The target is endoribonuclease YbeY from Similichlamydia.

Target sequence: MLLVTVENSQRDLVLCFRDLPTLVKRVLREVRVSASSVTLYFADIESICQLHAQFFGDPFPTDCISFPLHDHCSPPFRCSLLGEIFICPRTAVDYAQEKGKDPYEEVLLYLVHGLLHLSGFEDQSSKGRDAMLLKQEKIVSILLEQNLTLKPKVRVETLSESFSLLRI

Starting binder sequence: MKKLIKILKRIARKQKNVLKRLNKRLDKAEKAGDKKATKKAKYLIKTNGKFKAFNATKLQELIEKLEKEANQ

The two are predicted to dock like this:
Amino acid sequence: MLLVTVENSQRDLVLCFRDLPTLVKRVLREVRVSASSVTLYFADIESICQLHAQFFGDPFPTDCISFPLHDHCSPPFRCSLLGEIFICPRTAVDYAQEKGKDPYEEVLLYLVHGLLHLSGFEDQSSKGRDAMLLKQEKIVSILLEQNLTLKPKVRVETLSESFSLLRI
Amino acid sequence: MKKLIKILKRIARKQKNVLKRLNKRLDKAEKAGDKKATKKAKYLIKTNGKFKAFNATKLQELIEKLEKEANQ
């Protein structure tokens, strides 16, 4: 049984967490990881900048920051505490606005990226970065096809018509 | 700000426990002469502290900085 703990301290993007446990389980299944607990922080930009400056020497905003809390190298594995992830929805909103994209898809990508880091994927080497990018694109596609997102659930009778292109 | 400090202290405590387990694993592997296990444990300690799990020293420094600012 996976416990997903969520703390939301930002108001830059209205998020729905109803499907979040199912969403996280689906991601972890794709990478063959079993965990009892994970914590997600949807943080304001000030908090993320303080974290980014301290750990990367860069005070500008970043997408997400992850803290693995287990001692496994790579999947498959089972653990109690997977880790904790800070996600910055403001960065997703700004990027999506600039590029004409859906901010909910961008935030979803940040969450998947953080979960891959917690699961032992690395993006420091060229080979690792390419493998991680391919894996996260596949997982995001699966999540979108199954309508497992952070988008507010207003109506459900026509969900399949707008999986990646239409805001409702 | 006080909520972020509380969160970071909790994470730092959990990271310290992970590093303790990894150091015990390394010591055991070195004593057994198991070169493969030694390399794996060293890799986990290096990557956990520098890339994925934030360096425990830097996290403690951030906590101390935020506590100073909160007390002003």

All structures and binding outcomes described here are computed, and none has been measured.

## Variant 1: L59I

Is L59I predicted to improve or worsen binding? Neither; it looks neutral. The leucine, in the binder's second helix, rests against target F55. Isoleucine keeps that contact and reaches target F67, but binder F54 loses touch with both rings, so the gain may simply be offset. The starting design remains the reference.

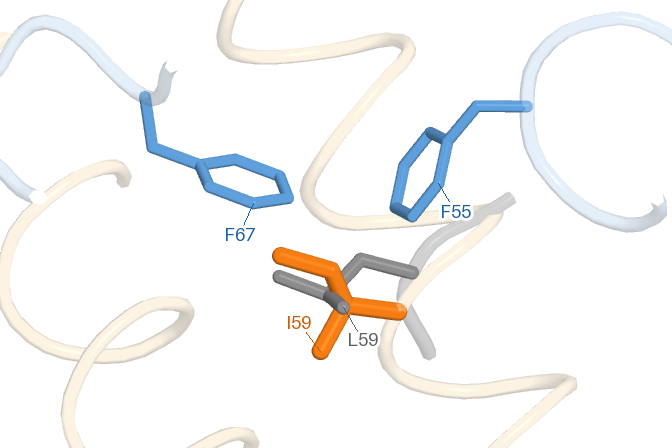
L59I beside target F55 and F67, with the old side chain in gray, the new one in orange and target residues in blue. Throughout, dashed lines are the polar contacts of just the one model drawn; some don't hold up in repeat predictions, and the text doesn't count them.

## Variant 2: L4A

Does L4A bring about stronger predicted binding than the reference? No, binding weakens. In the binder's first helix, L4 lies against target S47 and F86. With alanine there, the binder cannot be placed reliably, which suggests that a methyl group is too small to cover this patch. L4 stays.

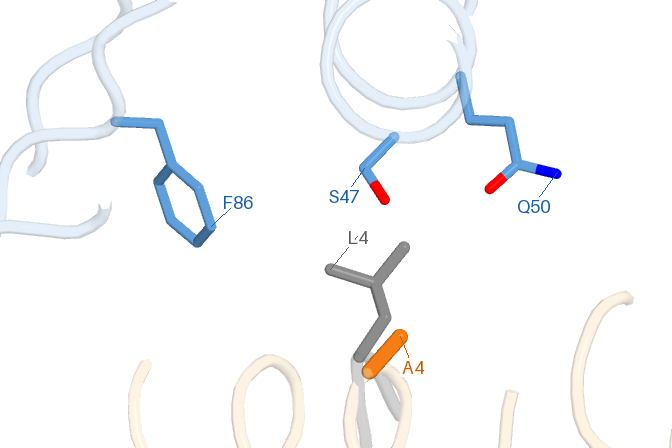
L4A laid onto the earlier design's pose, near target S47, Q50 and F86.

## Variant 3: L59Q

What is the expected outcome of L59Q? Probably unchanged binding. The binder repositions, and residue 59 trades target F55 for contact with L133 and a hydrogen bond to Q136. Binder L8 now reaches target F55, while binder F54 leaves it. Position 59 seems to accept a polar side chain, but the change is not kept.

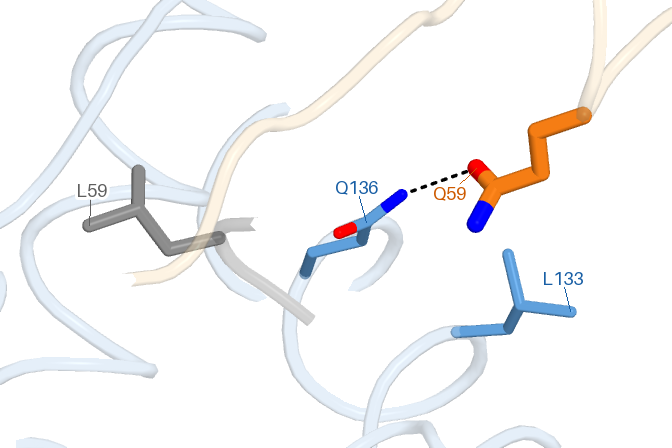
L59Q near target L133 and Q136, with the old binder laid onto the new pose.

## Variant 4: N48R

If only variants that improve binding are worth making, does N48R qualify? It does; predicted binding goes up. The asparagine, in the second helix, has no lasting contact with the target, whereas arginine reaches loop residues D71 and C73. The pose shifts, and binder Q15 and K52 gain hydrogen bonds to the backbone of target P68 and H70, respectively. A long, positive side chain plausibly suits this acidic spot. This variant becomes the reference.

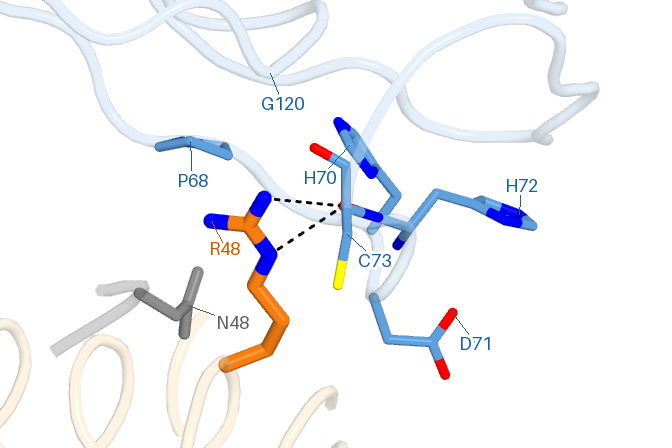
N48R with target P68, H70, D71, H72, C73 and G120.

## Variant 5: L8Y

Is L8Y an upgrade? No, a predicted downgrade. In the first helix, L8 only grazes target L51 and F86. Tyrosine sits against target L51 and F55 and hydrogen-bonds to the L51 backbone. However, the binder moves, losing the links from its R10 to target E7, Q15 to P68 and R48 to D71. In this setting, the local gain seems to cost too much elsewhere, so L8 stays.

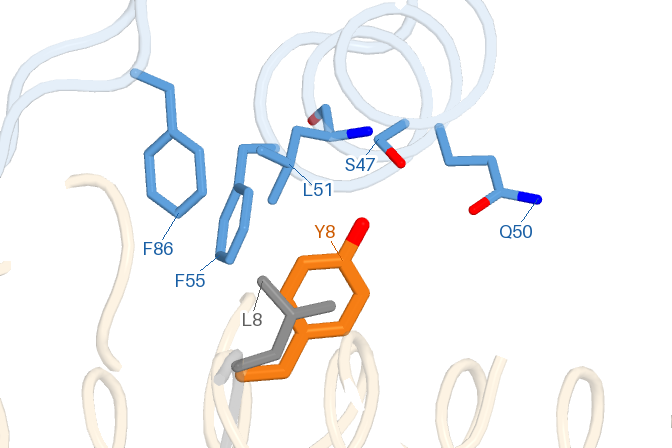
L8Y with target S47, Q50, L51, F55 and F86.

## Variant 6: R48K

Does R48K help or hurt? It is predicted to help. Lysine keeps the positive charge and the contact with target C73, though it no longer touches D71, and binder R21 loses its salt bridge to D71. These contacts do not explain the gain. The design with K48 becomes the reference.

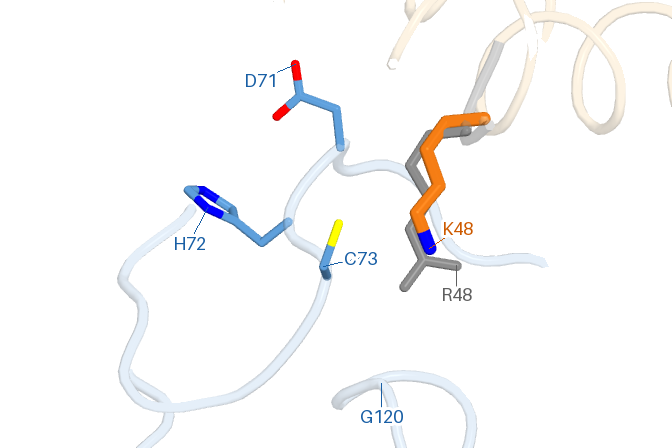
R48K with target D71, H72, C73 and G120.

## Variant 7: L62I

Should we expect L62I to improve or worsen binding? It is expected to worsen it greatly. Late in the second helix, L62 nestles against Q50, L51 and Q54 of a target helix. Isoleucine touches only target F55, and in the shifted pose binder L4, R10 and I11 lose their contacts with target S47, E7 and Y41, respectively. The two side chains are equally large and hydrophobic, so shape probably matters. L62 stays.

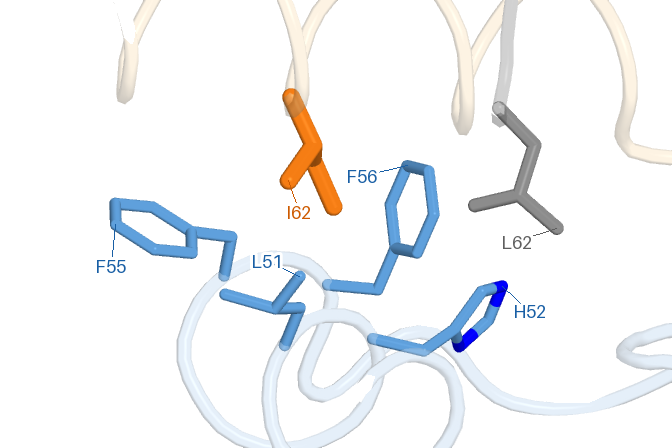
L62I near target L51, H52, F55 and F56, with the old binder laid onto the new pose.

## Variant 8: K58I

Does K58I strengthen binding in the model? No, modelled binding weakens. In the second helix, K58 lies along target Q54 and F55 and has a backbone hydrogen bond with Q54. Isoleucine touches both residues but loses that bond, and binder R10, I11 and Q15 lose contacts as well. A short, branched side chain may fit here less well than flexible lysine. The change is dropped.

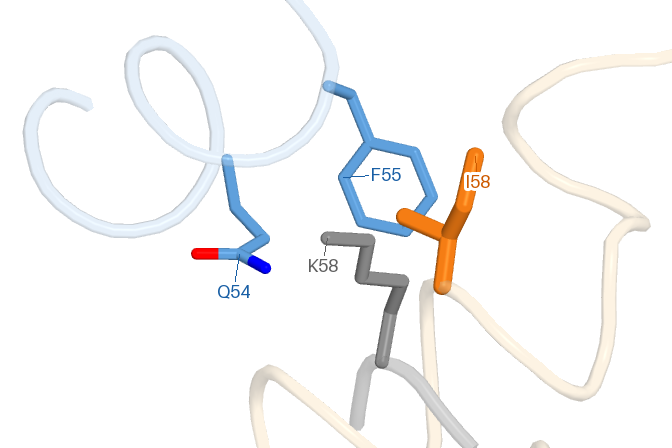
K58I with target Q54 and F55.

## Variant 9: L22N

What outcome is expected from L22N? Probably much diminished binding. L22, in the first helix, leans on target D71. With asparagine, no dependable arrangement of the complex emerges. Although its partner is charged, this position appears to need leucine's nonpolar bulk, or perhaps its greater tendency to form a helix. L22 stays.

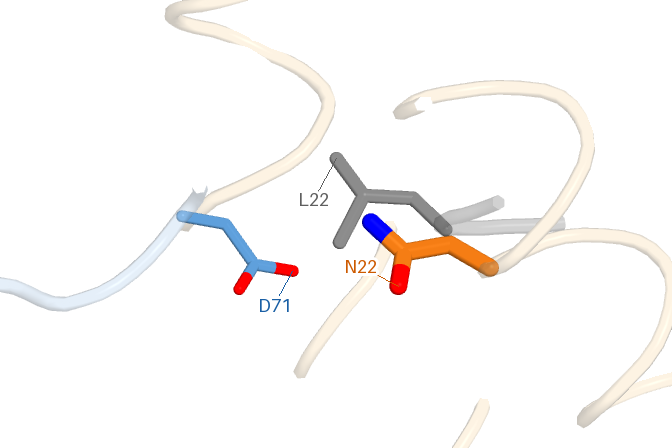
L22N with target D71.

## Variant 10: L62N

Does L62N earn a place among the variants that improve binding? It doesn't; predicted binding goes down. Asparagine stays against target Q54 and hydrogen-bonds to its backbone, but gives up the leucine's contacts with Q50 and L51 as the binder shifts. One polar bond apparently cannot replace that close fit, and the change is dropped.

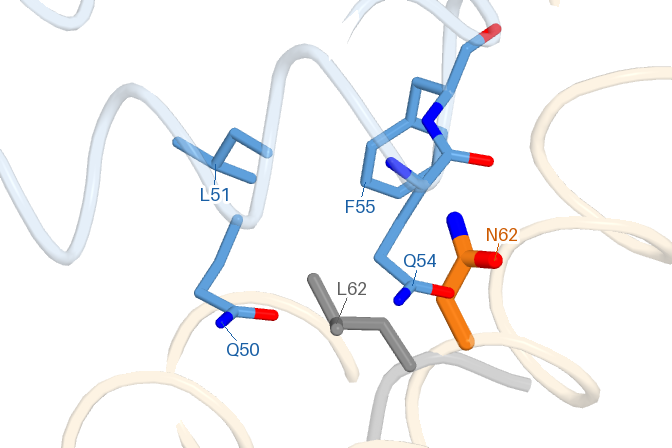
L62N with target Q50, L51, Q54 and F55.

## Variant 11: K42R

Is K42R an upgrade? No, the prediction is more of a sidegrade. Neither side chain makes a lasting target contact from this spot in the second helix. Exchanging one positive residue for another away from the interface would be expected to matter little. The reference stands.

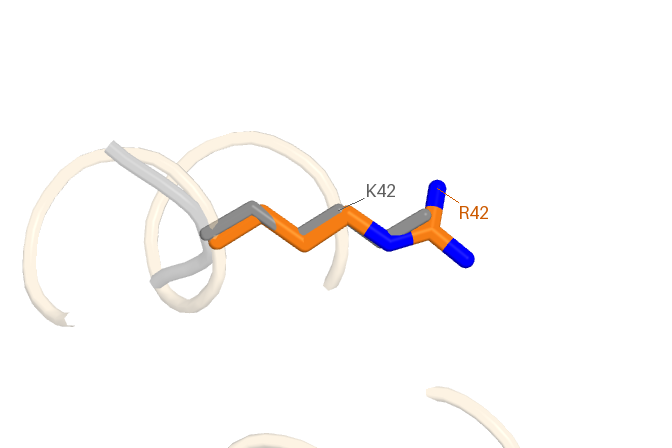
K42R, with no target residue close enough to be drawn.

## Variant 12: L62A

Does L62A help or hurt? It is predicted to hurt badly. The binder shifts again, and alanine touches only target F55 in place of Q50, L51 and Q54. Isoleucine, asparagine and alanine all lose Q50 and L51, suggesting that leucine's particular fit there holds the binder in position. L62 stays.

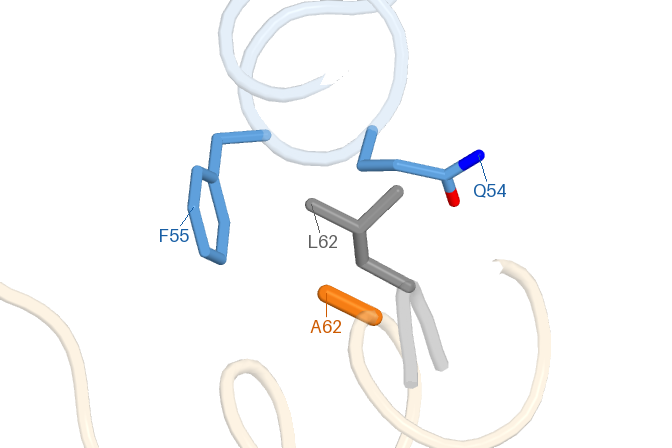
L62A near target Q54 and F55, with the old binder laid onto the new pose.

## Variant 13: F54L

Does F54L improve or worsen predicted binding? It worsens it sharply. Binder F54, in the second helix, meets target F55 ring against ring, while leucine finds no stable contact. Binder R10, I11 and Q15 also lose contacts with target E7, Y41 and P68, respectively. Hydrophobicity alone seems insufficient without the ring's reach and shape. The phenylalanine stays.

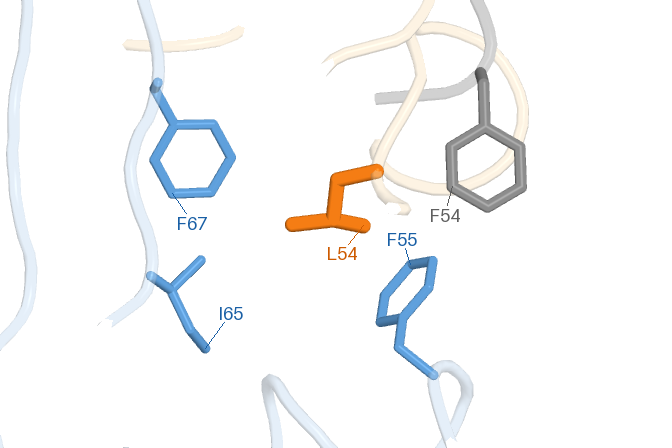
F54L near target F55, I65 and F67, with the old binder laid onto the new pose.

## Variant 14: K3R

Does K3R bring about stronger binding? No; computed binding is about level with the reference. At the start of the first helix, K3 just brushes target E7, N8 and S9. Arginine forms a salt bridge with E7, but such a bond may add little at an edge where water competes for both charges. The change is not kept.

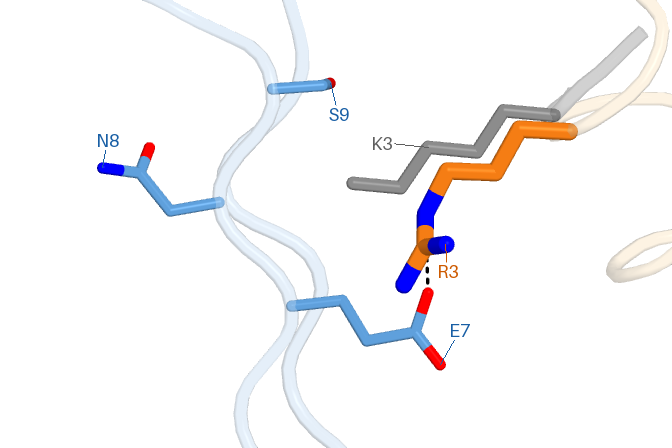
K3R with target E7, N8 and S9.

## Variant 15: F51Q

What is the expected outcome of F51Q? Probably improved binding. Binder F51, in the second helix, touches target H117 and E122 in the starting design but has no lasting contact in the reference. Glutamine has none either, so contacts do not account for the gain. Removing an unused hydrophobic ring may be favorable in itself. This variant, carrying K48 and Q51, becomes the reference.

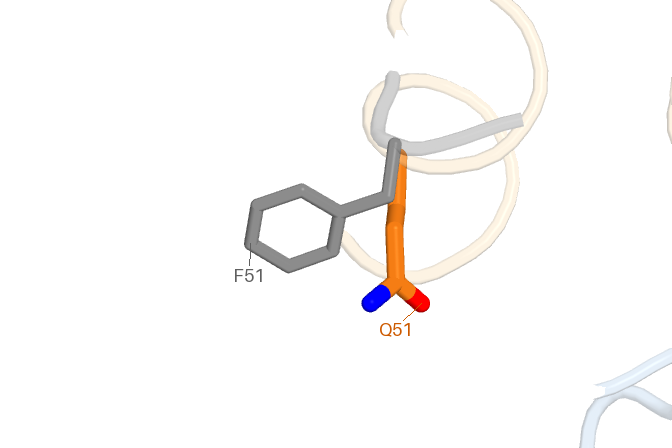
F51Q, with no target residue close enough to be drawn.

## Variant 16: N55L

If we keep only variants that improve binding, does N55L qualify? It doesn't; predicted binding falls steeply. Binder N55, in the second helix, sits against target F55 and F67, and leucine does the same. Binder K52 and K58 gain hydrogen bonds, while L62 loses target Q50. Leucine might seem a natural partner for two aromatic rings, and the contacts do not explain so large a drop. The asparagine stays.

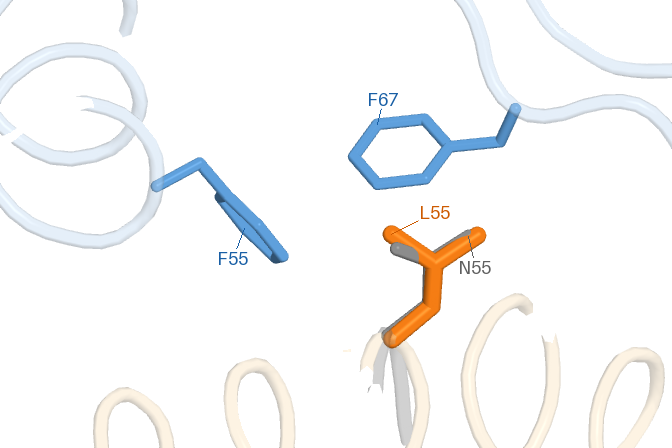
N55L with target F55 and F67.

## Variant 17: L8Y with K48 and Q51

Is L8Y an upgrade on this newer reference? No, it is a predicted sidegrade. Tyrosine firms up the leucine's faint contacts with target L51 and F86, this time without moving the binder. In exchange, binder M1, L4 and I7 lose target E46, S47 and F86, respectively. The earlier penalty is gone, so the effect seems to depend on the rest of the design. L8 stays.

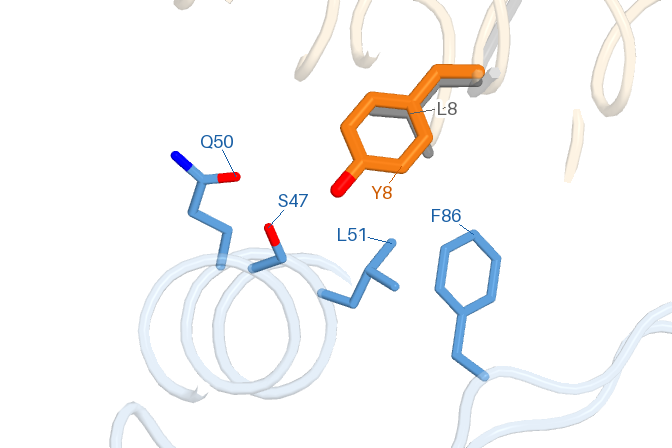
L8Y with target S47, Q50, L51 and F86.

## Variant 18: V18W

Does V18W help or hurt? It hurts, according to the prediction. V18, in the first helix, touches target L69. Tryptophan adds a hydrogen bond to the L69 backbone and reaches D71, but binder Q15, L22 and K48 lose their contacts with target P68, D71 and C73, respectively. The large ring probably crowds its neighbors along this loop. V18 stays.

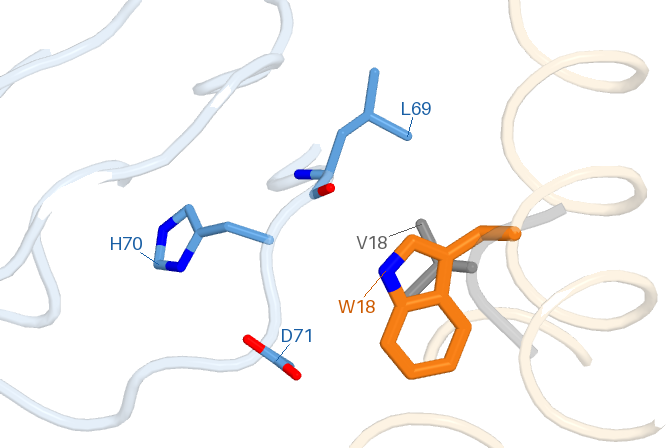
V18W with target L69, H70 and D71.

## What this target wants from a binder

The best design is the starting binder with N48K/F51Q. It is predicted to bind far better than the start, and its interface is modelled with confidence.

Final binder sequence: MKKLIKILKRIARKQKNVLKRLNKRLDKAEKAGDKKATKKAKYLIKTKGKQKAFNATKLQELIEKLEKEANQ

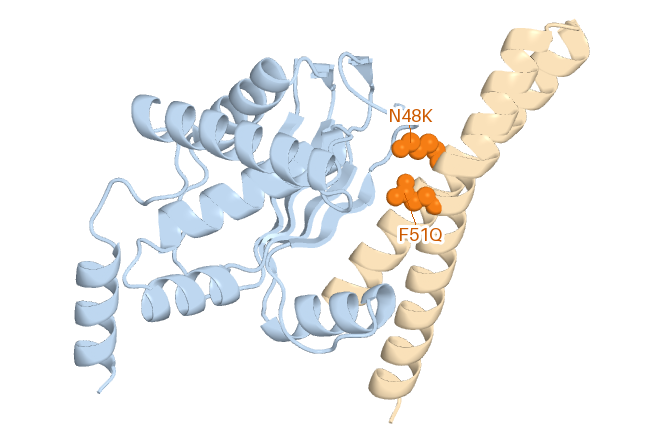
The final complex, with the target in pale blue, the binder in pale orange and the side chains that differ from the start as orange spheres.

Along the target's helical patch, the predictions favor leucine at binder 62 against Q50, L51 and Q54, and leucine at binder 4 against S47. Around target F55, they favor an aromatic ring at binder 54, asparagine at 55 and lysine at 58. On the target's strands, binder I7 and I11 cover Y41 and F86, while R10 and K14 form salt bridges with E7 and E84, though these binder positions were not varied.

Along the target loop from P68 to C73, the predictions favor a compact valine at binder 18, leucine at 22 and a long, positive side chain at 48, with lysine ahead of arginine. Binder Q15 and K52 hydrogen-bond to this loop's backbone. Glutamine is preferred to phenylalanine at binder 51, while 3, 42 and 59 tolerate the changes tried.

The predictions argue against shrinking binder L4 or F54, replacing L62, making position 22 small and polar, putting leucine at 55 or isoleucine at 58, and adding bulk at 18. Tyrosine at 8 offers no gain. A new contact is best judged alongside the existing contacts that it displaces.